# Reading a nanobody interface on a short-chain dehydrogenase/reductase

The target is a short-chain dehydrogenase/reductase (SDR) from Vulcanisaeta moutnovskia, and the sequence used may cover only part of the protein.

Target sequence: MGKLDGRVSMVTGAGSGIGRAIALLFASEGSKVVVTDVNDKGGEETANMIRGNGGDALFVHADVSRASDCENAIREAVKRYGQLDILVNNAGIDLPRASLRLIFLRMSSIRSLA

The site combines a glycine-rich loop around S16 and G17 with two helical stretches, one bearing I18, R20, A21 and L24, the other K41, E45, M49, G52 and N53. It offers exposed backbone, nonpolar patches and charges of both signs.

The binder is a 120-residue nanobody that meets this site with all three CDR loops and part of its framework.

Starting sequence: QVQLQESGGGLVQAGGSLRLSCAASGSTSNVFLMGWYRQAPGKEREFVAGITTSGITYYADSVKGRFTISRDNDTVYLQMNSLKPEDTAVYYCAAEAISGGPGGRGIYYWGQGTQVTVSS

Backbone model:
């Protein structure tokens, strides 16, 4: 039984590397995963890997340095899954302050996760 | 540095089977995903199958149910059953490693490729 069953996670920079590794791990623990990246091919590849293993994933193109992209990604996550529980900011840059504020207001809960 | 050595390609009739192997050597500690990509003439290289260091497997929709990826230590195998002419491609072993640091990007290592040809 997955540790993240019933959760919806967003992972930034998830088209390759550590972001992909996190997205794949979260999906294997039962989370629905919103994969964001500027690289469409890599991001869709991660989402396809998750779906091909029986998971649920959505790719959203996002340059997380731009507040409008972050807002759009959050809207798409909530539109598709009804909630967003976990954010992993893996893209290696600080999110814009407006985006951080929007994320906190929209997330249902934040917990320390293993 | 990671070095990848593929083997097992060849010519096979539709409906047949092949088993590809990929031996990894060198500095493999940062590799989190190994697997196979393929490239047919005139097409982009596409993901086929992957396996994590914890043993979790991933498949492209086009091969699910027909291909099985597995690993034994630093060697990864792709069992390809019920082969179709559409599976004809050069198959590349790939290893994805993490470059380190927060937001670490993927570093890909590639084998030289092995030809798989499926005749009707």
């Amino acid at each position: 039984m997955g540790k993240l069953d019933g959760r919806v996670s967003m992972v930034t920079g998830a088209g390759s590397g550590i972001g992909r590794a996190i997205a794949l791990l979260f999906a294997s623990e039962g989370s629905k995963v919103v994969v964001t990246d500027v690289n469409d091919k890599g991001g869709e590849e991660t989402a396809n890997m998750i779906r091909g293993n029986g998971g649920d994933a959505l790719f959203v193109h996002a340059d997380v340095s731009r507040a409008s992209d972050c807002e759009n990604a959050i809207r798409e996550a909530v539109k598709r899954y009804g909630q967003l529980d976990i954010l992993v900011n893996n893209a290696g840059i600080d999110l814009p302050r407006a985006s951080l504020r929007l994320i906190f207001l929209r997330m249902s809960s934040i917990r320390s996760l293993a | 540095q990671v070095q990848l050595q593929e083997s097992g390609g060849g010519l096979v009739q539709a409906g047949g089977s092949l088993r590809l192997s990929c031996a990894a050597s060198g500095s493999t500690s940062n590799v989190f995903l190994m697997g196979w990509y393929r490239q047919a003439p005139g097409k982009e290289r596409e993901f086929v199958a992957g396996i994590t260091t914890s043993g979790i497997t991933y498949y492209a929709d086009s091969v699910k149910g027909r291909f099985t990826i597995s690993r034994d230590n630093d060697t990864v195998y792709l069992q390809m059953n019920s082969l179709k002419p559409e599976d004809t491609a050069v198959y590349y072993c790939a290893a994805e490693a993490i470059s380190g640091g927060p937001g670490g990007r993927g570093i890909y290592y590639w084998g030289q490729g092995t030809q798989v040809t499926v005749s009707s």

Positions are numbered sequentially along each chain, not by an antibody scheme. All structures and binding effects here come from computer prediction, with no laboratory measurement behind them. Every mutation is in the binder, and each variant is built on and compared with the working design, the best one up to that point.

## Variant 1

Q: R105, in CDR3, only grazes the target's S16 and G17. Does R105→E improve predicted binding?

A: No, it makes it much worse. The model finds no reliable way to seat the binder. Reversing the charge may disturb CDR3, but such faint contacts do not explain so large a loss.

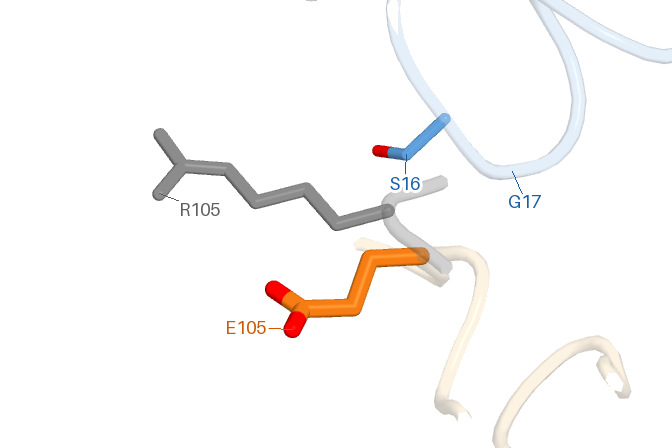
R105→E overlaid on the earlier pose near target S16 and G17, with the old side chain gray, the new one orange and target residues blue. These views use one predicted model apiece and draw its polar contacts as dashes; the text counts only contacts that most of the models share.

## Variant 2

Q: In CDR3, G100 has no lasting contact with the target, while R105 brushes target S16 and G17. Would G100→R + R105→E disrupt predicted binding?

A: No, the pair enhances it, and this becomes the working design. R100 lightly touches target R97, E105 skims target G17, and the binder's G106 loses its backbone hydrogen bond to target S16.

These contacts do not account for the gain. Still, G100→R is the only difference from variant 1, so arginine helps when E105 is present, perhaps by restoring a positive charge to the loop.

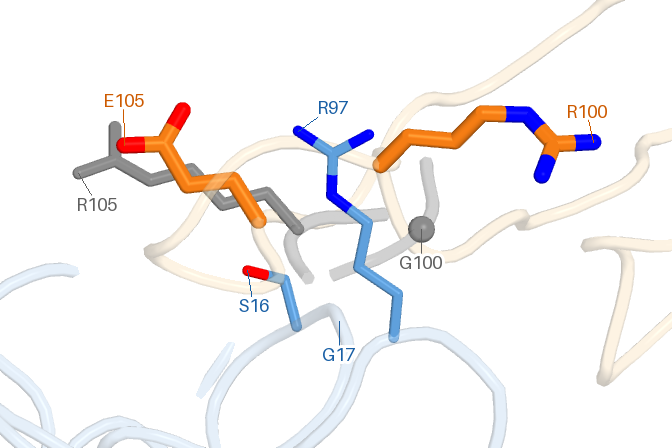
G100→R + R105→E, with target S16, G17 and R97.

## Variant 3

Q: F32, in CDR1, rests against the target's G17, R20 and A21. What is the predicted effect of F32→M on binding?

A: Negative, and strongly so. No dependable pose emerges. Methionine is also hydrophobic, but its flexible chain probably cannot replace a flat ring lying against the shallow surface that glycine and alanine provide.

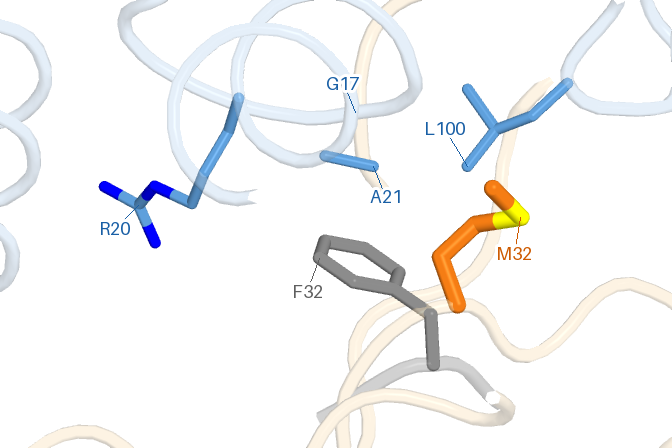
F32→M, with target G17, R20, A21 and L100.

## Variant 4

Q: Y58, in CDR2, packs against target L24, M49 and N53. Is Y58→R expected to improve binding?

A: No, the prediction is far worse, and the binder's placement becomes uncertain. The tyrosine bridges two helices over a largely nonpolar patch, which is likely a poor home for a charged group.

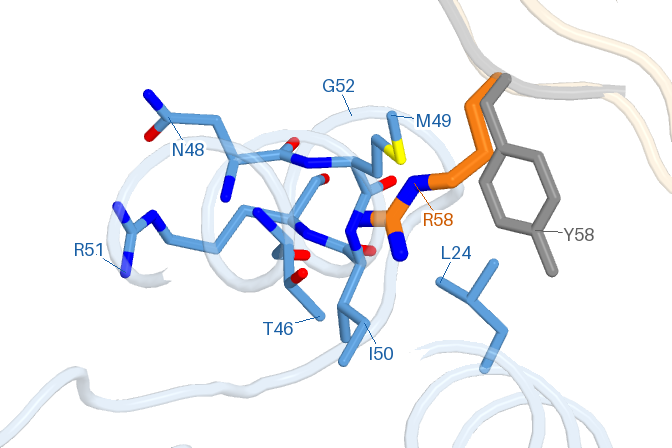
Y58→R superimposed on the earlier pose, with target residues including L24, M49 and G52.

## Variant 5

Q: The CDR3 residue R100 makes only glancing contact with target R97. Would R100→D disrupt modelled binding?

A: Yes, severely. The binder adopts a different pose, in which D100 has no stable contact. With glutamate at 105, both glycine and aspartate at 100 now fare poorly, suggesting that arginine's charge or reach matters more than its light contact implies.

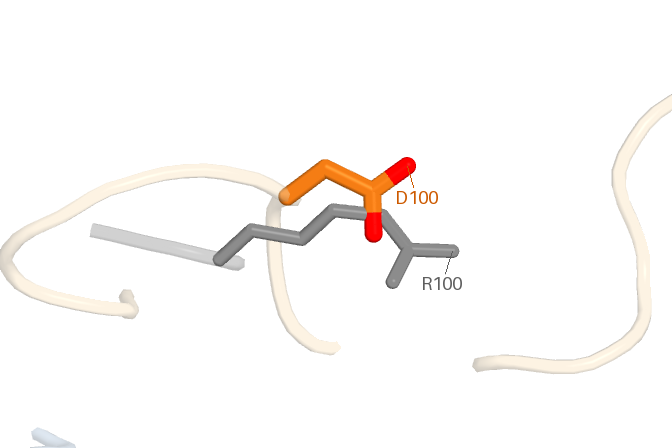
R100→D, with the earlier binder laid onto the new pose and no target residue near enough to draw.

## Variant 6

Q: Y58 of CDR2 covers the patch formed by target L24, M49 and N53. How does Y58→L affect predicted binding?

A: Negatively, by a wide margin. The model cannot settle on a trustworthy complex. Leucine suits nonpolar neighbours, so hydrophobicity alone seems insufficient, and the length and broad face of the ring may be needed.

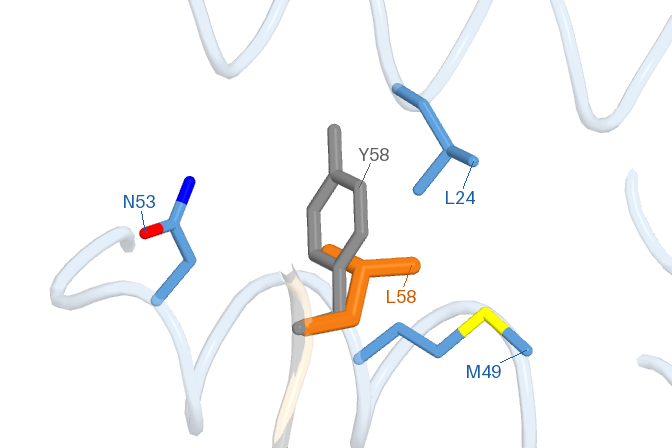
Y58→L set into the earlier pose, with target L24, M49 and N53.

## Variant 7

Q: L33, in CDR1, leans on the target's M49. Does L33→H improve computed binding?

A: No, it makes it far worse, leaving no convincing pose. Leucine against methionine is a simple hydrophobic contact, and histidine probably brings the wrong shape as well as polar nitrogens that are costly to bury.

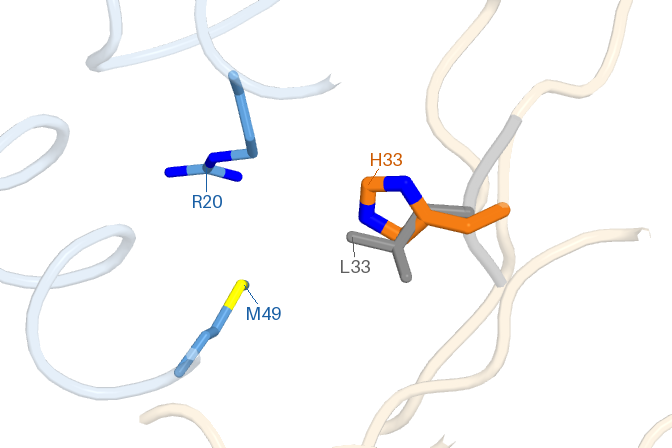
L33→H overlaid on the earlier pose, with target R20 and M49.

## Variant 8

Q: F32 in CDR1 lies against target G17, R20 and A21. E96 in CDR3 forms a salt bridge with that same R20 and a hydrogen bond to the G17 backbone. Would F32→I + E96→D disrupt predicted binding?

A: Yes, badly. The binder no longer docks with any certainty. Isoleucine lacks the ring, and aspartate keeps the charge on a shorter arm that may not reach both partners. Either mutation, or both, could be responsible.

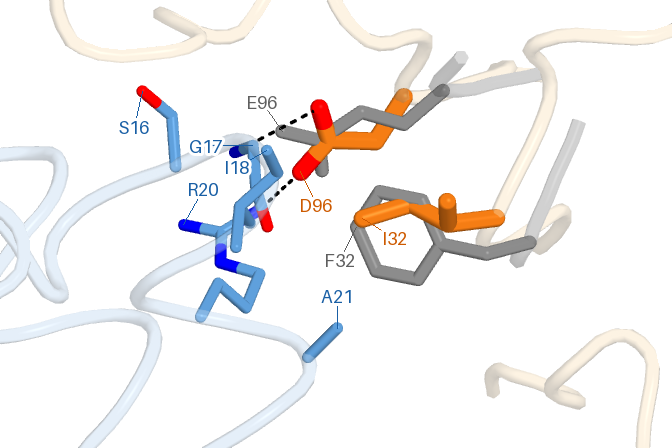
F32→I + E96→D, with target S16, G17, I18, R20 and A21.

## Variant 9

Q: In CDR2, Y58 sits against target L24, M49 and N53. What does Y58→N do to predicted binding?

A: Harm, and a great deal of it. No credible pose is found. Asparagine can form hydrogen bonds, but it is probably too short and too polar to cover the leucine and methionine.

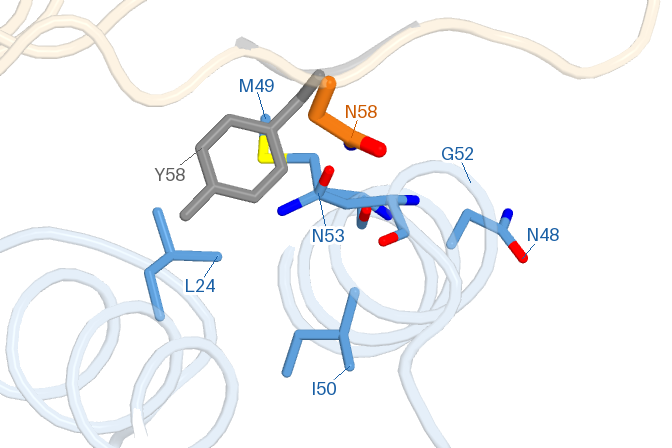
Y58→N placed in the earlier pose, with target residues including L24, M49 and N53.

## Variant 10

Q: Does Y58→V, replacing the CDR2 ring that meets target L24, M49 and N53, improve modelled binding?

A: No, it is much worse. The binder takes up another pose, with V58 against target G17 and I18. A small branched side chain apparently cannot hold CDR2 on its original patch, and the new contacts do not compensate.

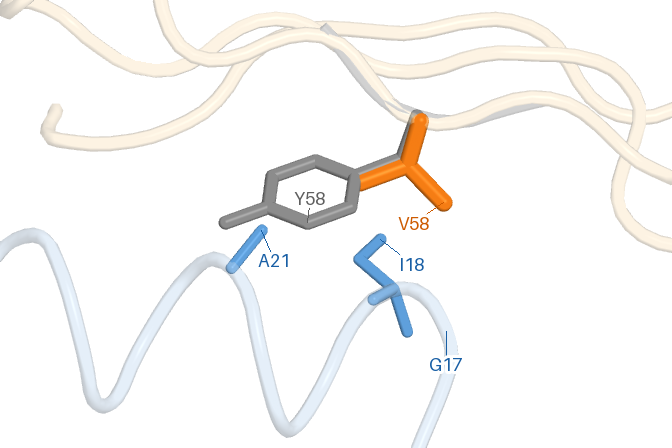
Y58→V, with the earlier binder laid onto the new pose beside target G17, I18 and A21.

## Variant 11

Q: F32 in CDR1 contacts target G17, R20 and A21, while E105 in CDR3 just brushes G17. Would F32→R + E105→D be expected to disrupt binding?

A: Yes, heavily, and no reliable complex is predicted. Arginine at 32 removes the ring and would put a positive charge near target R20. That makes it the likelier cause, although neither mutation is tested alone.

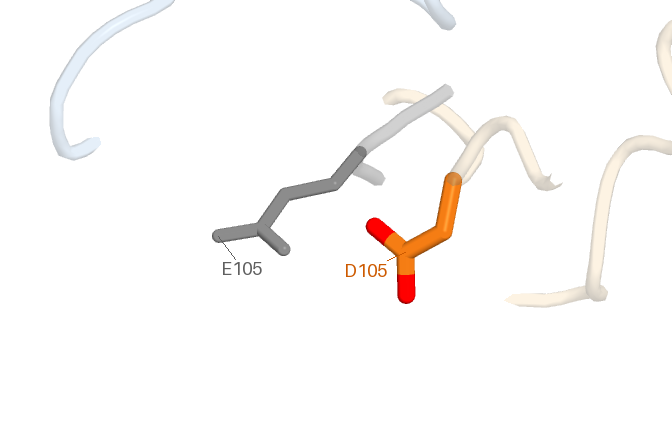
E105→D overlaid on the earlier pose, with no target residue within drawing range.

## Variant 12

Q: L33 in CDR1 packs against target M49, and Y108 in CDR3 hydrogen-bonds to target R20 and E45 in the working design. What is the predicted effect of L33→F + Y108→F?

A: Negative, and markedly so. F33 reaches target L24 as well as M49, but F108, lacking the hydroxyl, loses both hydrogen bonds and only grazes R20. The lost bonds may outweigh the added packing, or the larger ring at 33 may itself fit poorly.

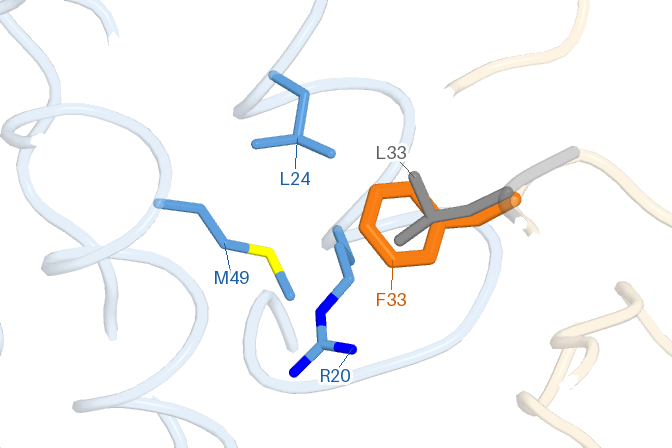
L33→F, with target R20, L24 and M49.

## Variant 13

Q: I98, in CDR3, nestles against target G17 and I18. Does I98→L improve predicted binding?

A: Yes, and the mutation joins the working design. L98 still packs against target I18 and now forms a backbone-to-backbone hydrogen bond with it, while the binder's G104 loses its equivalent bond. The binder's E96 gains packing against target R20, and its G106 regains the hydrogen bond to target S16.

Leucine branches farther from the backbone than isoleucine does, which may let the loop settle closer while keeping a hydrophobic contact.

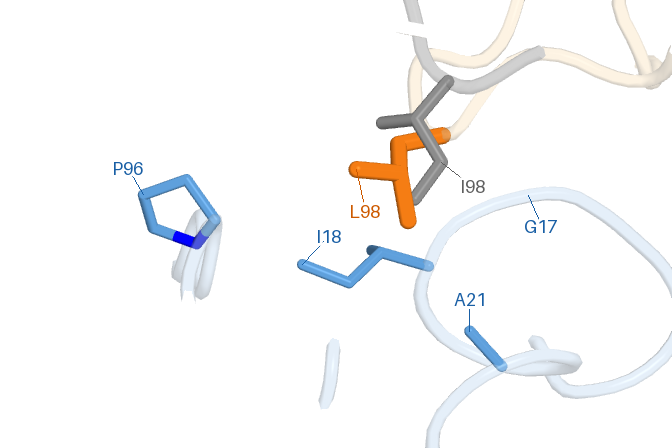
I98→L, with target G17, I18, A21 and P96.

## Variant 14

Q: T57 in CDR2 lightly touches target N53, and L98 in CDR3 has both side-chain packing and a backbone hydrogen bond with target I18. Would T57→H + L98→K disrupt computed binding?

A: Yes, it is weakened. H57 remains at the edge of N53, and K98 keeps the backbone bond but loses the packing against I18. That loss is a plausible cause, though a contribution from histidine cannot be excluded.

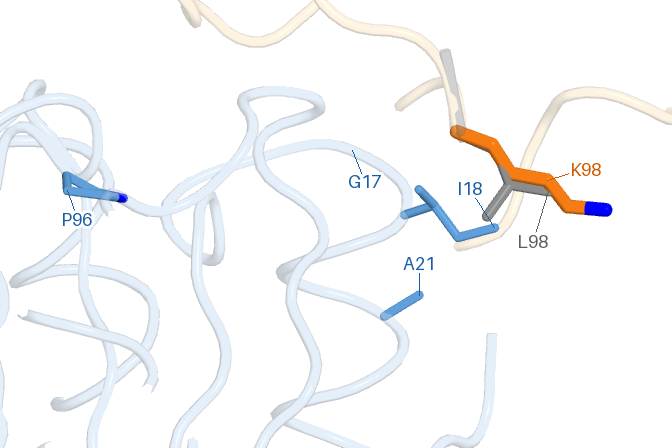
L98→K, with target G17, I18, A21 and P96.

## Variant 15

Q: The Y58 ring in CDR2 spans target L24, M49 and N53. What is the modelled effect of Y58→Q on binding?

A: Negative, and the drop is large. The binder has no well-defined position. Glutamine is longer than asparagine but still offers no ring. With charged, polar and aliphatic replacements all faring poorly, tyrosine's broad aromatic shape is probably what this patch favors.

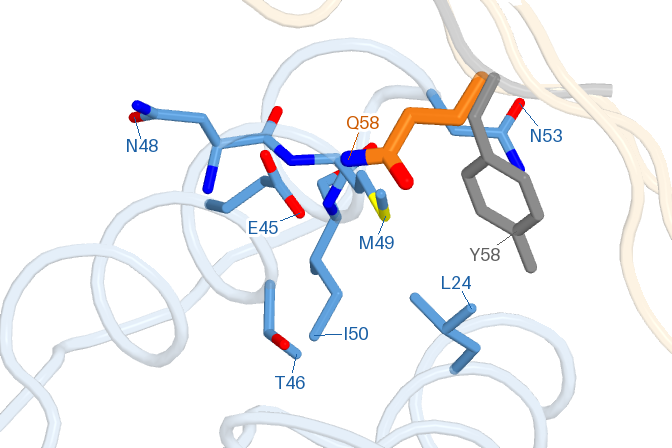
Y58→Q superimposed on the earlier pose, with target residues including L24, E45, M49 and N53.

## Variant 16

Q: The binder's A97, in CDR3, makes only marginal contact with target G17. Is A97→T predicted to improve binding?

A: Yes, and it is carried into the working design. T97 touches G17 just as lightly, and the binder's G106 loses its hydrogen bond to target S16, so these contacts do not explain the gain. The branched side chain may help shape CDR3 between E96 and L98.

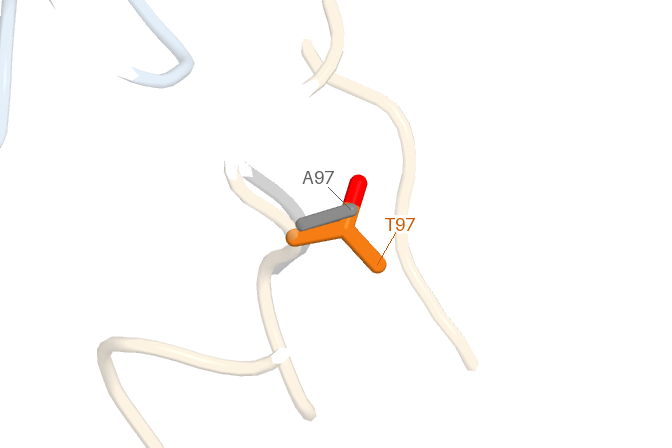
A97→T, with no target residue close enough to show.

## Variant 17

Q: L33 in CDR1 rests on target M49, and G106 in CDR3 skims target S16. Would L33→S + G106→A disrupt predicted binding?

A: Yes, greatly. The pose shifts, S33 makes no lasting contact, and A106 only brushes target S16 and R20. In the binder's framework, Y37 loses its hydrogen bond to target E45, and both Y37 and F47 stop packing against it.

Serine may be too small to brace the binder against M49, or alanine may restrict a loop that needs glycine's flexibility. The paired test cannot separate the two.

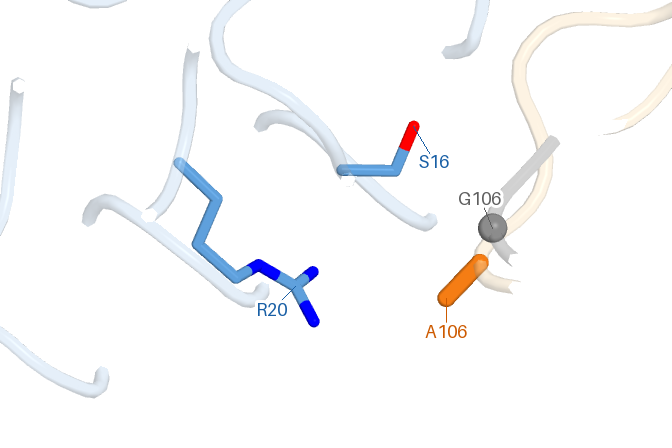
G106→A, with target S16 and R20.

## The resulting design

The best design overall is variant 16, which carries A97→T + I98→L + G100→R + R105→E, all in CDR3. Its predicted binding is far better than that of the starting design, and its interface is modelled with confidence.

Final sequence: QVQLQESGGGLVQAGGSLRLSCAASGSTSNVFLMGWYRQAPGKEREFVAGITTSGITYYADSVKGRFTISRDNDTVYLQMNSLKPEDTAVYYCAAETLSRGPGGEGIYYWGQGTQVTVSS

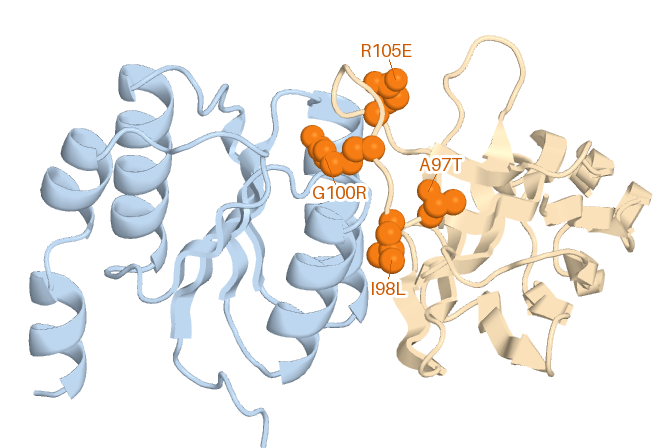
The whole final complex, with the target pale blue, the binder pale orange and the side chains that differ from the start as orange spheres.

## What the predictions favor

On the target's helices, the predictions favor keeping three binder side chains: the F32 ring against G17, R20 and A21, the aliphatic L33 against M49, and the Y58 ring across L24, M49 and N53. Target R20 is met by the binder's E96 carboxylate and Y108 hydroxyl, although these two are only ever mutated alongside other positions.

The framework adds support. Binder Y37 and F47 meet target E45, while R45 hydrogen-bonds to target K41 through backbone and K64 bonds to the backbone of target G52.

In CDR3, the predictions favor threonine at 97, leucine at 98 against target I18, and arginine at 100. In the final model, R100 hydrogen-bonds to target S16 and the G13 backbone and forms a salt bridge with target D37, which may explain its value.

The predictions argue against giving up the rings at 32 and 58, placing polar residues at 33, putting aspartate at 100, or introducing E105 without R100. They also suggest caution over shortening E96, removing the Y108 hydroxyl or putting a charge at 98.